Designing an antibody against an ISC1229 transposase

The target is a partial transposase in ISC1229, from Saccharolobus solfataricus, and the sequence here may be one domain of it. The site combines part of a helix with two stretches of loop, and the binder is an antibody Fv.

Target: MLWKEKDIRGKKTDFYDAEKLENMVNNAREYVNNPLKELVSLYLFMKDVQTKQENRLRRALFLVSDEEKLSEERLEKFSKGDFSDVKLYQLEYTGTVLREIQVLARTLLQTRDVVRFEQN

Starting design: VH: EVKLDETGGGLVQPGRPMKLSCVASGFTFSDFVMNWVRQSPEKGLEWVAQIKDKSKNYETYYSDSVKGRFTISRDDSKSSVYLQMNNLRAEDMGIYYCTSGDKPPYYWGQGTLVTVSA VL: DVVMTQTPLSLPVSLGDQASISCRSSQSVLYKYGISLLHWYLQKPGQSPKLLIYKVSNRASGVPDRFSGSGSGTDFTLKISRVEAEDLGVYFCSQSAYDPYTFGGGTKLEIK

In silico complex, binder last:
Amino acid sequence: MLWKEKDIRGKKTDFYDAEKLENMVNNAREYVNNPLKELVSLYLFMKDVQTKQENRLRRALFLVSDEEKLSEERLEKFSKGDFSDVKLYQLEYTGTVLREIQVLARTLLQTRDVVRFEQN
Amino acid sequence: EVKLDETGGGLVQPGRPMKLSCVASGFTFSDFVMNWVRQSPEKGLEWVAQIKDKSKNYETYYSDSVKGRFTISRDDSKSSVYLQMNNLRAEDMGIYYCTSGDKPPYYWGQGTLVTVSA
Amino acid sequence: DVVMTQTPLSLPVSLGDQASISCRSSQSVLYKYGISLLHWYLQKPGQSPKLLIYKVSNRASGVPDRFSGSGSGTDFTLKISRVEAEDLGVYFCSQSAYDPYTFGGGTKLEIK
């Protein structure tokens, strides 16, 4: 849904969707005898994408509320569409921005699960 | 419906004090940063003072032109913000607006007129 | 302090015309996250300023879609696609990126 409404070239190049990230993880699993160097490279790339997606989420949250703090608890709430702890301004576009935040939160939780799993 | 209702303006002699009050309704007052902004013919709109909400420890900020003379305060239990103005000068004359919101001030009151005249 | 310069100072229009108001800041008002803290207010005769557009291009609640904001860096524009009688008044740009927050001198939108 959000992809159709906000497909701006600059934002699309800064945002890797979950499908692209999943494909990259799967490709890393197929490399048998160069696995450590390529897994480390993929890990560092995924952390970079995670950082970019976090900043996009903070940007969207700041847009509707002047808030920018994130926590795991907030990401879980946002991913479910729960914005009850956010001090929202009354804006014409709040609903659209909140849907973007929800998608970004889901993506961040998926990405963090992958990164955490490799570390543990 | 959001309302900000300023009171306390009027005529004051230079060097004298005056206290402005603003009562808010229609939003959760304790969640919002509060400001005073003034408007005069010669300087236009000027931000005067800000007080943060509880989550930012009620920090206060002042323009240089009023620092040391004006004090902003709030009482969340009364949904009110105040501006104590000491040692008023001719350049302080204008309409004073109570506003809520930080970046930007979003809700504005109707204003209260402060006239400084010898 | 960041100086906000508006042009024109007065903008006479006929109802139904497009209007365009320019605001220039003396330095970048870019904040975090690629967001410029540049806002627009309308003060109708005898009223207080009311927020129209915040953070460059976002309409405040109840603001019709004939109002749009754009710009980046130090150059910003407010456009009204079809001016109506209720749009008349003084338009101010404002920045909240640096203390003190500062305002432009205003642009008076009035009937020819």
């Amino acid at each position: 849904m959000l992809w159709k409404e906000k497909d701006i070239r600059g934002k699309k190049t800064d945002f890797y969707d979950a499908e692209k990230l999943e494909n990259m993880v799967n490709n890393a699993r197929e490399y048998v005898n160069n696995p450590l160097k390529e897994l480390v490279s993929l890990y560092l790339f995924m952390k970079d994408v995670q950082t970019k997606q976090e900043n996009r989420l903070r940007r969207a949250l700041f847009l509707v509320s002047d808030e920018e703090k994130l926590s795991e608890e907030r990401l879980e709430k946002f991913s479910k569409g729960d914005f009850s702890d956010v001090k929202l301004y009354q804006l014409e576009y709040t609903g659209t921005v909140l849907r973007e935040i929800q998608v970004l939160a889901r993506t961040l939780l998926q990405t963090r699960d992958v990164v955490r799993f490799e570390q543990n | 419906e959001v309302k900000l209702d300023e009171t306390g303006g009027g005529l004051v002699q230079p060097g004298r004090p005056m206290k402005l009050s603003c009562v808010a309704s229609g939003f959760t007052f304790s969640d919002f940063v509060m400001n005073w902004v003034r408007q005069s013919p010669e300087k236009g709109l000027e931000w005067v003072a800000q007080i943060k909400d509880k989550s930012k420890n009620y920090e206060t900020y002042y323009s240089d032109s009023v620092k040391g003379r004006f004090t902003i305060s709030r009482d969340d239990s009364k949904s009110s913000v105040y501006l104590q103005m000491n040692n008023l000068r001719a350049e302080d004359m204008g309409i004073y607006y109570c506003t809520s919101g930080d970046k930007p001030p979003y809700y504005w009151g109707q204003g209260t007129l402060v006239t400084v005249s010898a | 302090d960041v100086v906000m310069t508006q042009t024109p100072l007065s903008l006479p229009v006929s109802l139904g015309d497009q209007a365009s108001i320019s605001c220039r800041s003396s330095q970048s008002v870019l904040y975090k996250y690629g967001i410029s803290l540049l806002h627009w207010y309308l003060q109708k005769p005898g009223q207080s300023p009311k927020l129209l557009i915040y953070k460059v291009s976002n309409r405040a609640s109840g603001v019709p879609d004939r109002f749009s904001g754009s710009g980046s860096g130090t150059d910003f524009t407010l456009k009204i696609s079809r001016v109506e009688a209720e749009d008349l008044g003084v338009y101010f740009c404002s920045q909240s990126a640096y203390d003190p927050y500062t305002f432009g001198g205003g642009t008076k939108l009035e009937i020819k």

Binder residues carry H: or L: for the heavy or light chain, numbered sequentially along each, and target residues have no prefix. The helix presents Arg58, Arg59, Phe62 and Leu63, while the loops supply Ser65, Asp66, Glu68 and the run from Lys87 to Tyr93.

Every structure and effect here comes from prediction rather than measurement. Each mutant is made from and compared with the reference, the best design up to that point.

What happens with L:G34M + L:S61D, in CDR-L1 and CDR-L2? Predicted binding is weaker. L:Gly34 has no steady partner, and L:Ser61 only grazes Gln90, Leu91 and Glu92. An aspartate might be repelled by Glu92, but the mutant cannot be placed reliably, and neither substitution can be blamed alone.

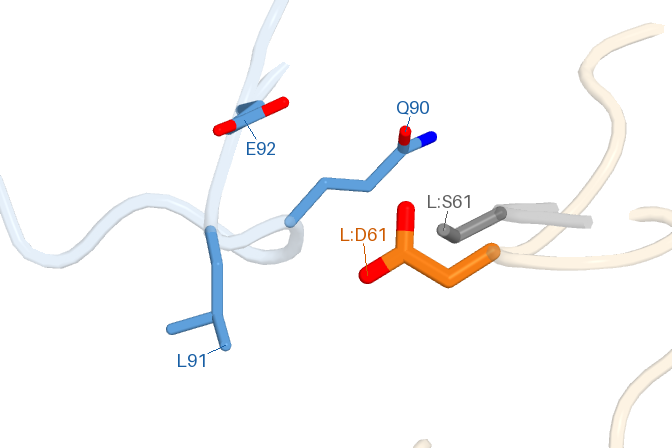
L:S61D near Gln90, Leu91 and Glu92, with the old side chain gray, the new one orange and the target's residues blue. In every panel, a dashed line is a polar contact in that particular model; a bond that most other predictions lack is treated as absent in the text.

How does L:Y33L + L:G34N, both in CDR-L1, fare? It is predicted to bind far more weakly. L:Tyr33 lies against Arg58, Arg59, Phe62 and Glu68, and hydrogen-bonds to Glu68. Leucine may cover this patch less well than a flat ring, or the loop may need glycine's flexibility; there is no dependable structure to decide.

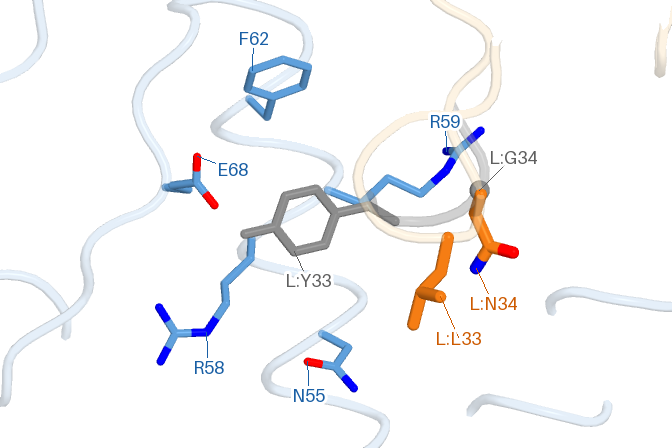
L:Y33L + L:G34N laid onto the earlier design's pose, with Arg58, Arg59, Phe62 and Glu68.

What about L:K55N, in CDR-L2? The predicted effect is strongly negative. L:Lys55 rests on Phe62 and Leu63, hydrogen-bonds to the Phe62 backbone and forms a salt bridge with Asp66. Asparagine is probably too short to do this work and lacks the charge, though its own placement is uncertain.

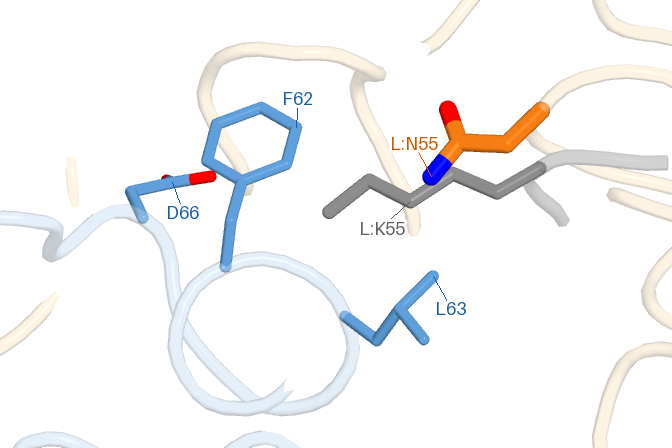
L:K55N with Phe62, Leu63 and Asp66.

Which way does L:Y33F + L:S61I go? This mutant is predicted to bind more tightly and becomes the reference. L:Phe33 keeps the ring's packing, gives up the hydrogen bond to Glu68 and bonds through its backbone to Arg59. L:Ile61 presses against Glu92, which serine hardly reaches. The tyrosine hydroxyl appears dispensable, but either substitution could supply the gain.

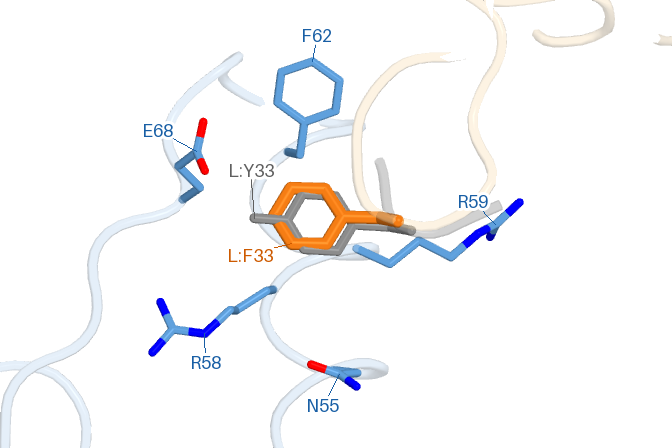
L:Y33F among Arg58, Arg59, Phe62 and Glu68.

What does H:Y107L do in CDR-H3? It is expected to hurt. H:Tyr107 hydrogen-bonds to the Gln90 backbone, whereas leucine has no polar tip and finds no steady partner. H:Phe32 and H:Asp102 also lose contacts with Tyr89, and H:Tyr106 with Leu91, which gains elsewhere apparently fail to offset.

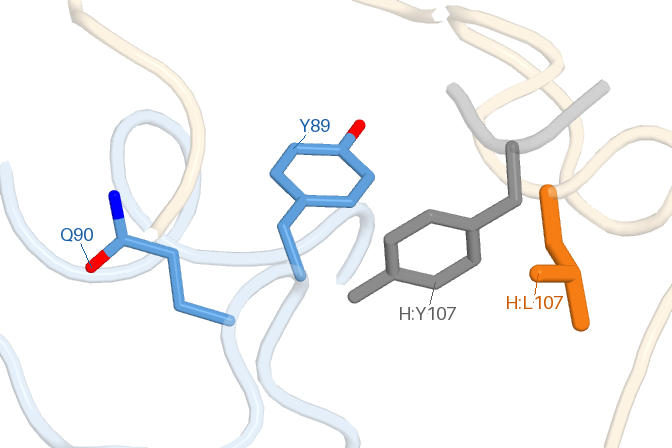
H:Y107L beside Tyr89 and Gln90.

And L:Y54R, in the framework? Predicted binding is about the same, so the reference stands. Tyrosine touches Leu91; arginine touches Tyr89 as well, bonds to the Leu63 backbone and pairs with Asp66. The cost of partly burying a charge may cancel these additions, as may the lost bond from H:Tyr107 to Gln90.

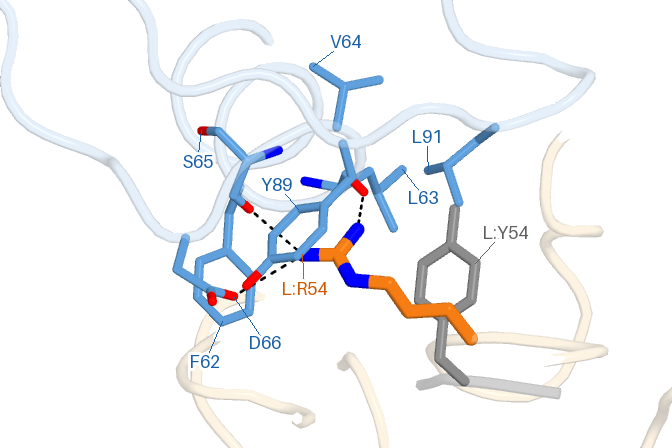
L:Y54R with Leu63, Asp66, Tyr89 and Leu91.

What follows from L:K55Y? Predicted binding is much weaker, and no trustworthy arrangement emerges. Tyrosine has the bulk to meet Phe62 and Leu63 but cannot replace lysine's salt bridge to Asp66. Together with the asparagine result, this suggests a need for both reach and positive charge.

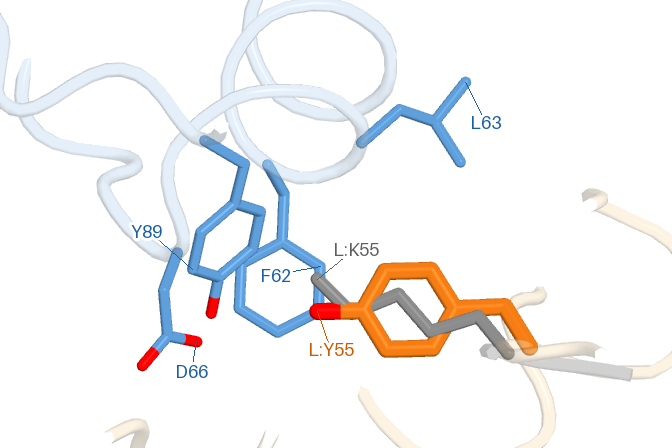
L:K55Y with Phe62, Leu63, Asp66 and Tyr89.

How about H:D53H + H:Y107R, in CDR-H2 and CDR-H3? The predicted effect is negative. The pair removes the aspartate that forms a salt bridge with Lys87 and the tyrosine that bonds to the Gln90 backbone. Either loss could matter, and the new contacts are too uncertain to read.

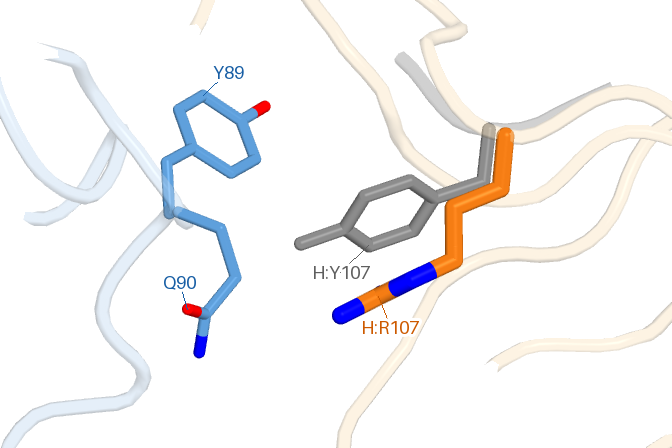
H:Y107R beside Tyr89 and Gln90.

What comes of L:Y54M? It is predicted to bind far more tightly and is carried forward. Methionine lies against both Tyr89 and Leu91, where tyrosine meets only Leu91. CDR-H3 contacts also shift: the backbones of H:Lys103 and H:Pro104 now bond to Tyr89, while H:Tyr107 releases Gln90. A flexible, uncharged side chain plausibly fits this hydrophobic patch better than a rigid ring or an arginine.

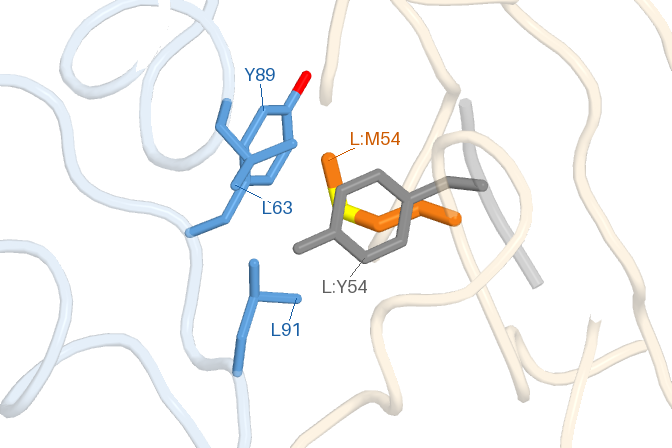
L:Y54M with Leu63, Tyr89 and Leu91.

What is the effect of L:I35V, in CDR-L1? The prediction is essentially unchanged, and isoleucine stays. Valine is a carbon smaller yet still meets Arg59, Phe62 and Leu63. L:Lys55 and L:Asn58 each lose an interaction with Leu63, at no evident cost.

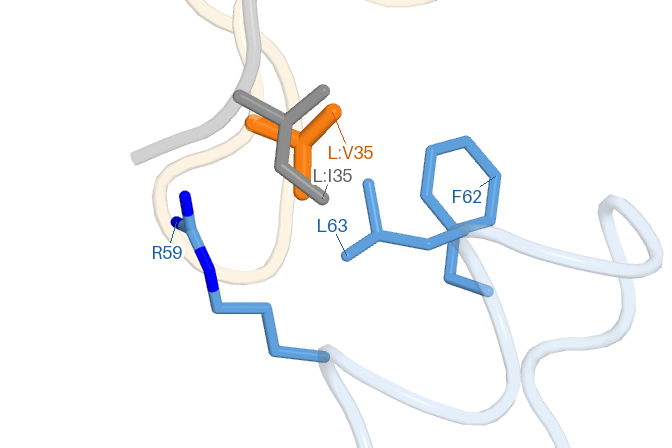
L:I35V with Arg59, Phe62 and Leu63.

Where does H:G101K, in CDR-H3, lead? Predicted binding is stronger, making this the new reference. Glycine merely brushes Tyr89, while lysine lies along it and hydrogen-bonds to the backbones of Lys87 and Leu88. Its hydrocarbon stem and amine tip seem well matched to a ring flanked by backbone carbonyls.

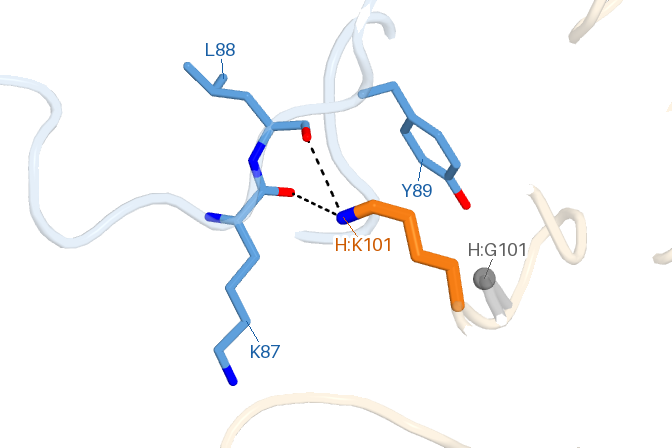
H:G101K with Lys87, Leu88 and Tyr89.

How does H:D31G + L:K55M, in CDR-H1 and CDR-L2, compare? The pair is expected to hurt. Glycine nearly loses the contact H:Asp31 makes with Lys87. Methionine still covers Phe62 and Leu63 but lacks lysine's hydrogen bonds and salt bridge. H:Lys101 takes up Ser65 and Asp66 and releases Leu88, perhaps compensating in part; the substitutions' separate costs are unknown.

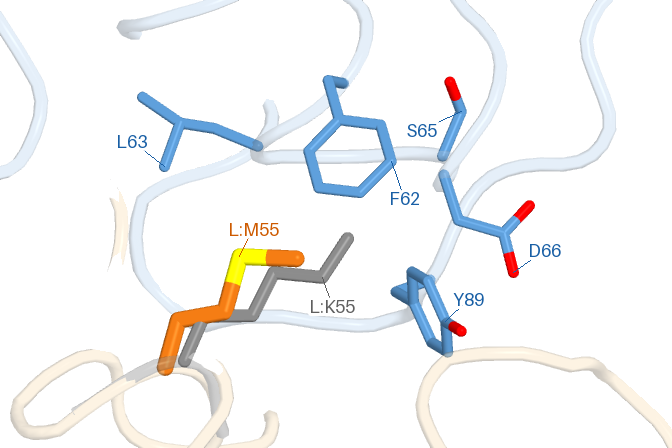
L:K55M with Phe62, Leu63, Ser65 and Asp66.

What if L:M54Y restores the starting residue? The mutant is predicted to bind far more weakly. Tyrosine now touches Tyr89 and Leu91 as methionine does, and even bonds to the Ser65 backbone, so the contacts do not readily explain the drop. The predicted preference for methionine nonetheless holds in both directions.

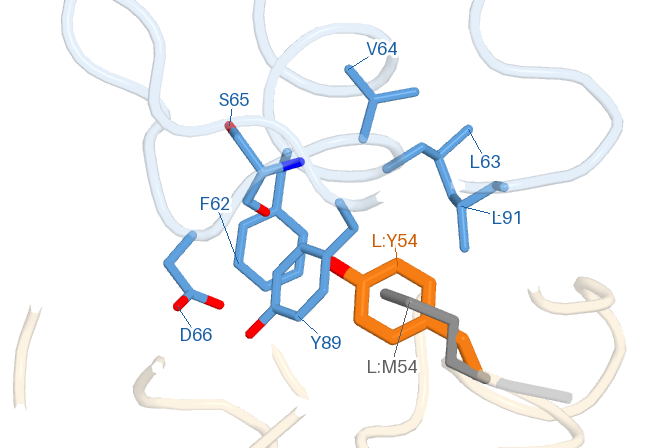
L:M54Y with Ser65, Tyr89 and Leu91.

What does L:S57Y, in CDR-L2, bring? The predicted effect is neutral, and serine is kept. Neither residue makes steady contact with the target, so the larger ring presumably has nothing to grip.

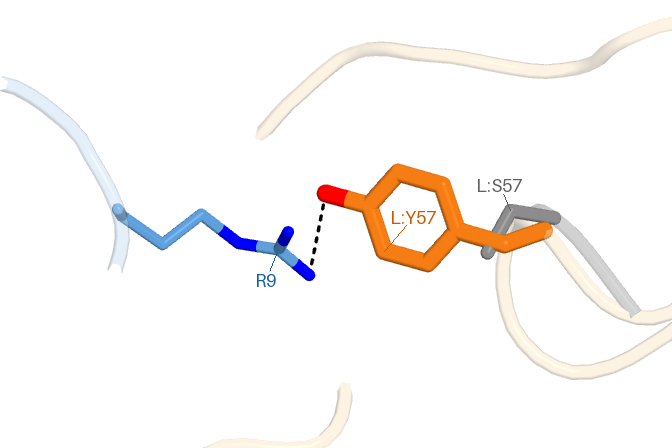
L:S57Y with the target's Arg9.

How does L:K32A + L:G34W, in CDR-L1, turn out? Predicted binding is weaker. Alanine forfeits the salt bridge from L:Lys32 to Glu68. Tryptophan reaches Arg59 and Phe62, but neighboring L:Phe33 loses its contact with Arg58 and its bond to Arg59. Lost charge, crowding or both could be responsible.

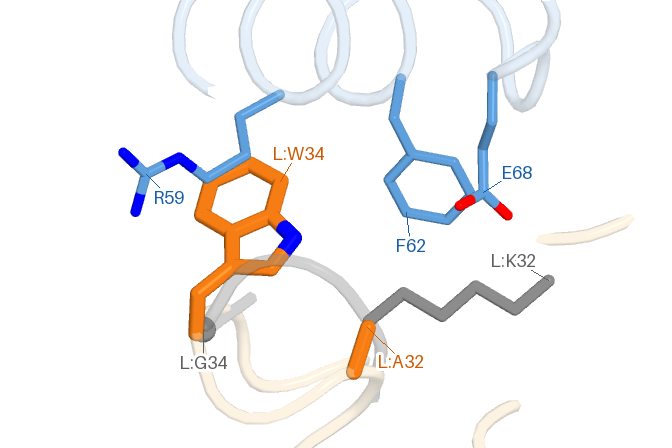
L:K32A + L:G34W with Arg59, Phe62 and Glu68.

What does L:I35V do with H:Lys101 in place? Predicted binding again hardly moves, and the reference stands. Valine keeps isoleucine's contacts with Arg59, Phe62 and Leu63. Elsewhere L:Tyr31 gains a bond to Glu68 and H:Lys101 loses one to Lys87, changes that may balance.

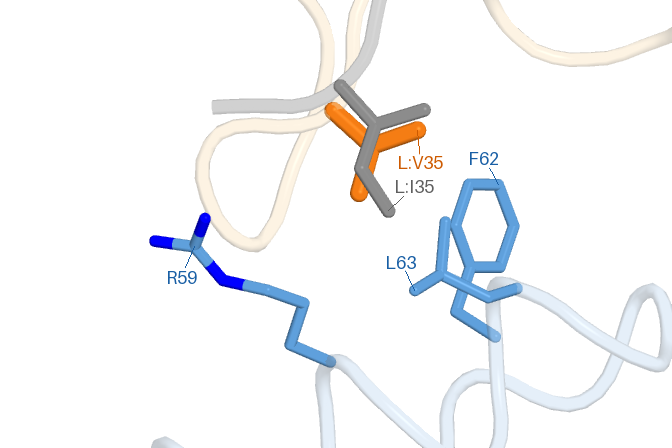
L:I35V beside Arg59, Phe62 and Leu63.

The best design overall carries L:Y33F + L:S61I + L:Y54M + H:G101K and is predicted to bind far more tightly than the start, with a confidently modelled interface.

Final design: VH: EVKLDETGGGLVQPGRPMKLSCVASGFTFSDFVMNWVRQSPEKGLEWVAQIKDKSKNYETYYSDSVKGRFTISRDDSKSSVYLQMNNLRAEDMGIYYCTSKDKPPYYWGQGTLVTVSA VL: DVVMTQTPLSLPVSLGDQASISCRSSQSVLYKFGISLLHWYLQKPGQSPKLLIMKVSNRAIGVPDRFSGSGSGTDFTLKISRVEAEDLGVYFCSQSAYDPYTFGGGTKLEIK

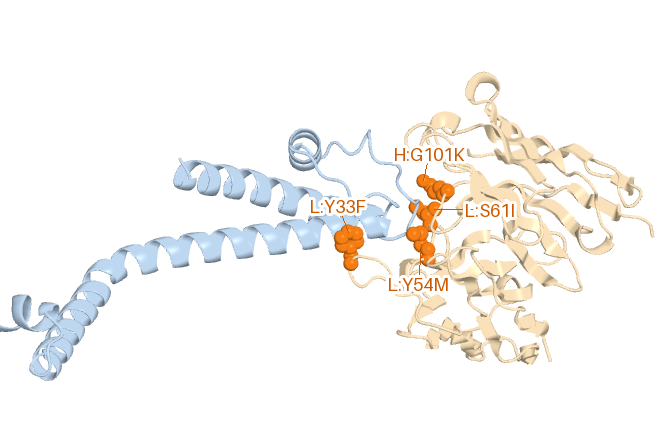
The whole final complex, with the target pale blue, the binder pale orange and side chains that differ from the start as orange spheres.

What, then, does this target want from a binder? On the helix, the predictions favor hydrophobic cover around Phe62 from L:Tyr31, L:Leu37, an aromatic ring at L:33 and isoleucine or valine at L:35. Beside it, they favor positive charges facing the acids: L:Lys55 at Asp66 and, less certainly, L:Lys32 at Glu68.

Along the loop from Lys87 to Tyr93, the clearest predicted gains come from flexible, nonpolar methionine at L:54, against Tyr89 and Leu91, and lysine at H:101, reaching the target's backbone. H:Pro104, H:Tyr106, L:Arg59 and L:Ile61 add to the modelled grip on this stretch.

The predictions argue against replacing L:Lys55, returning tyrosine to L:54 or putting leucine at H:107. They also suggest caution with L:Gly34, H:Asp31 and H:Asp53, though these are changed only in pairs. Throughout, the fit of a side chain appears to matter more than how many contacts it adds.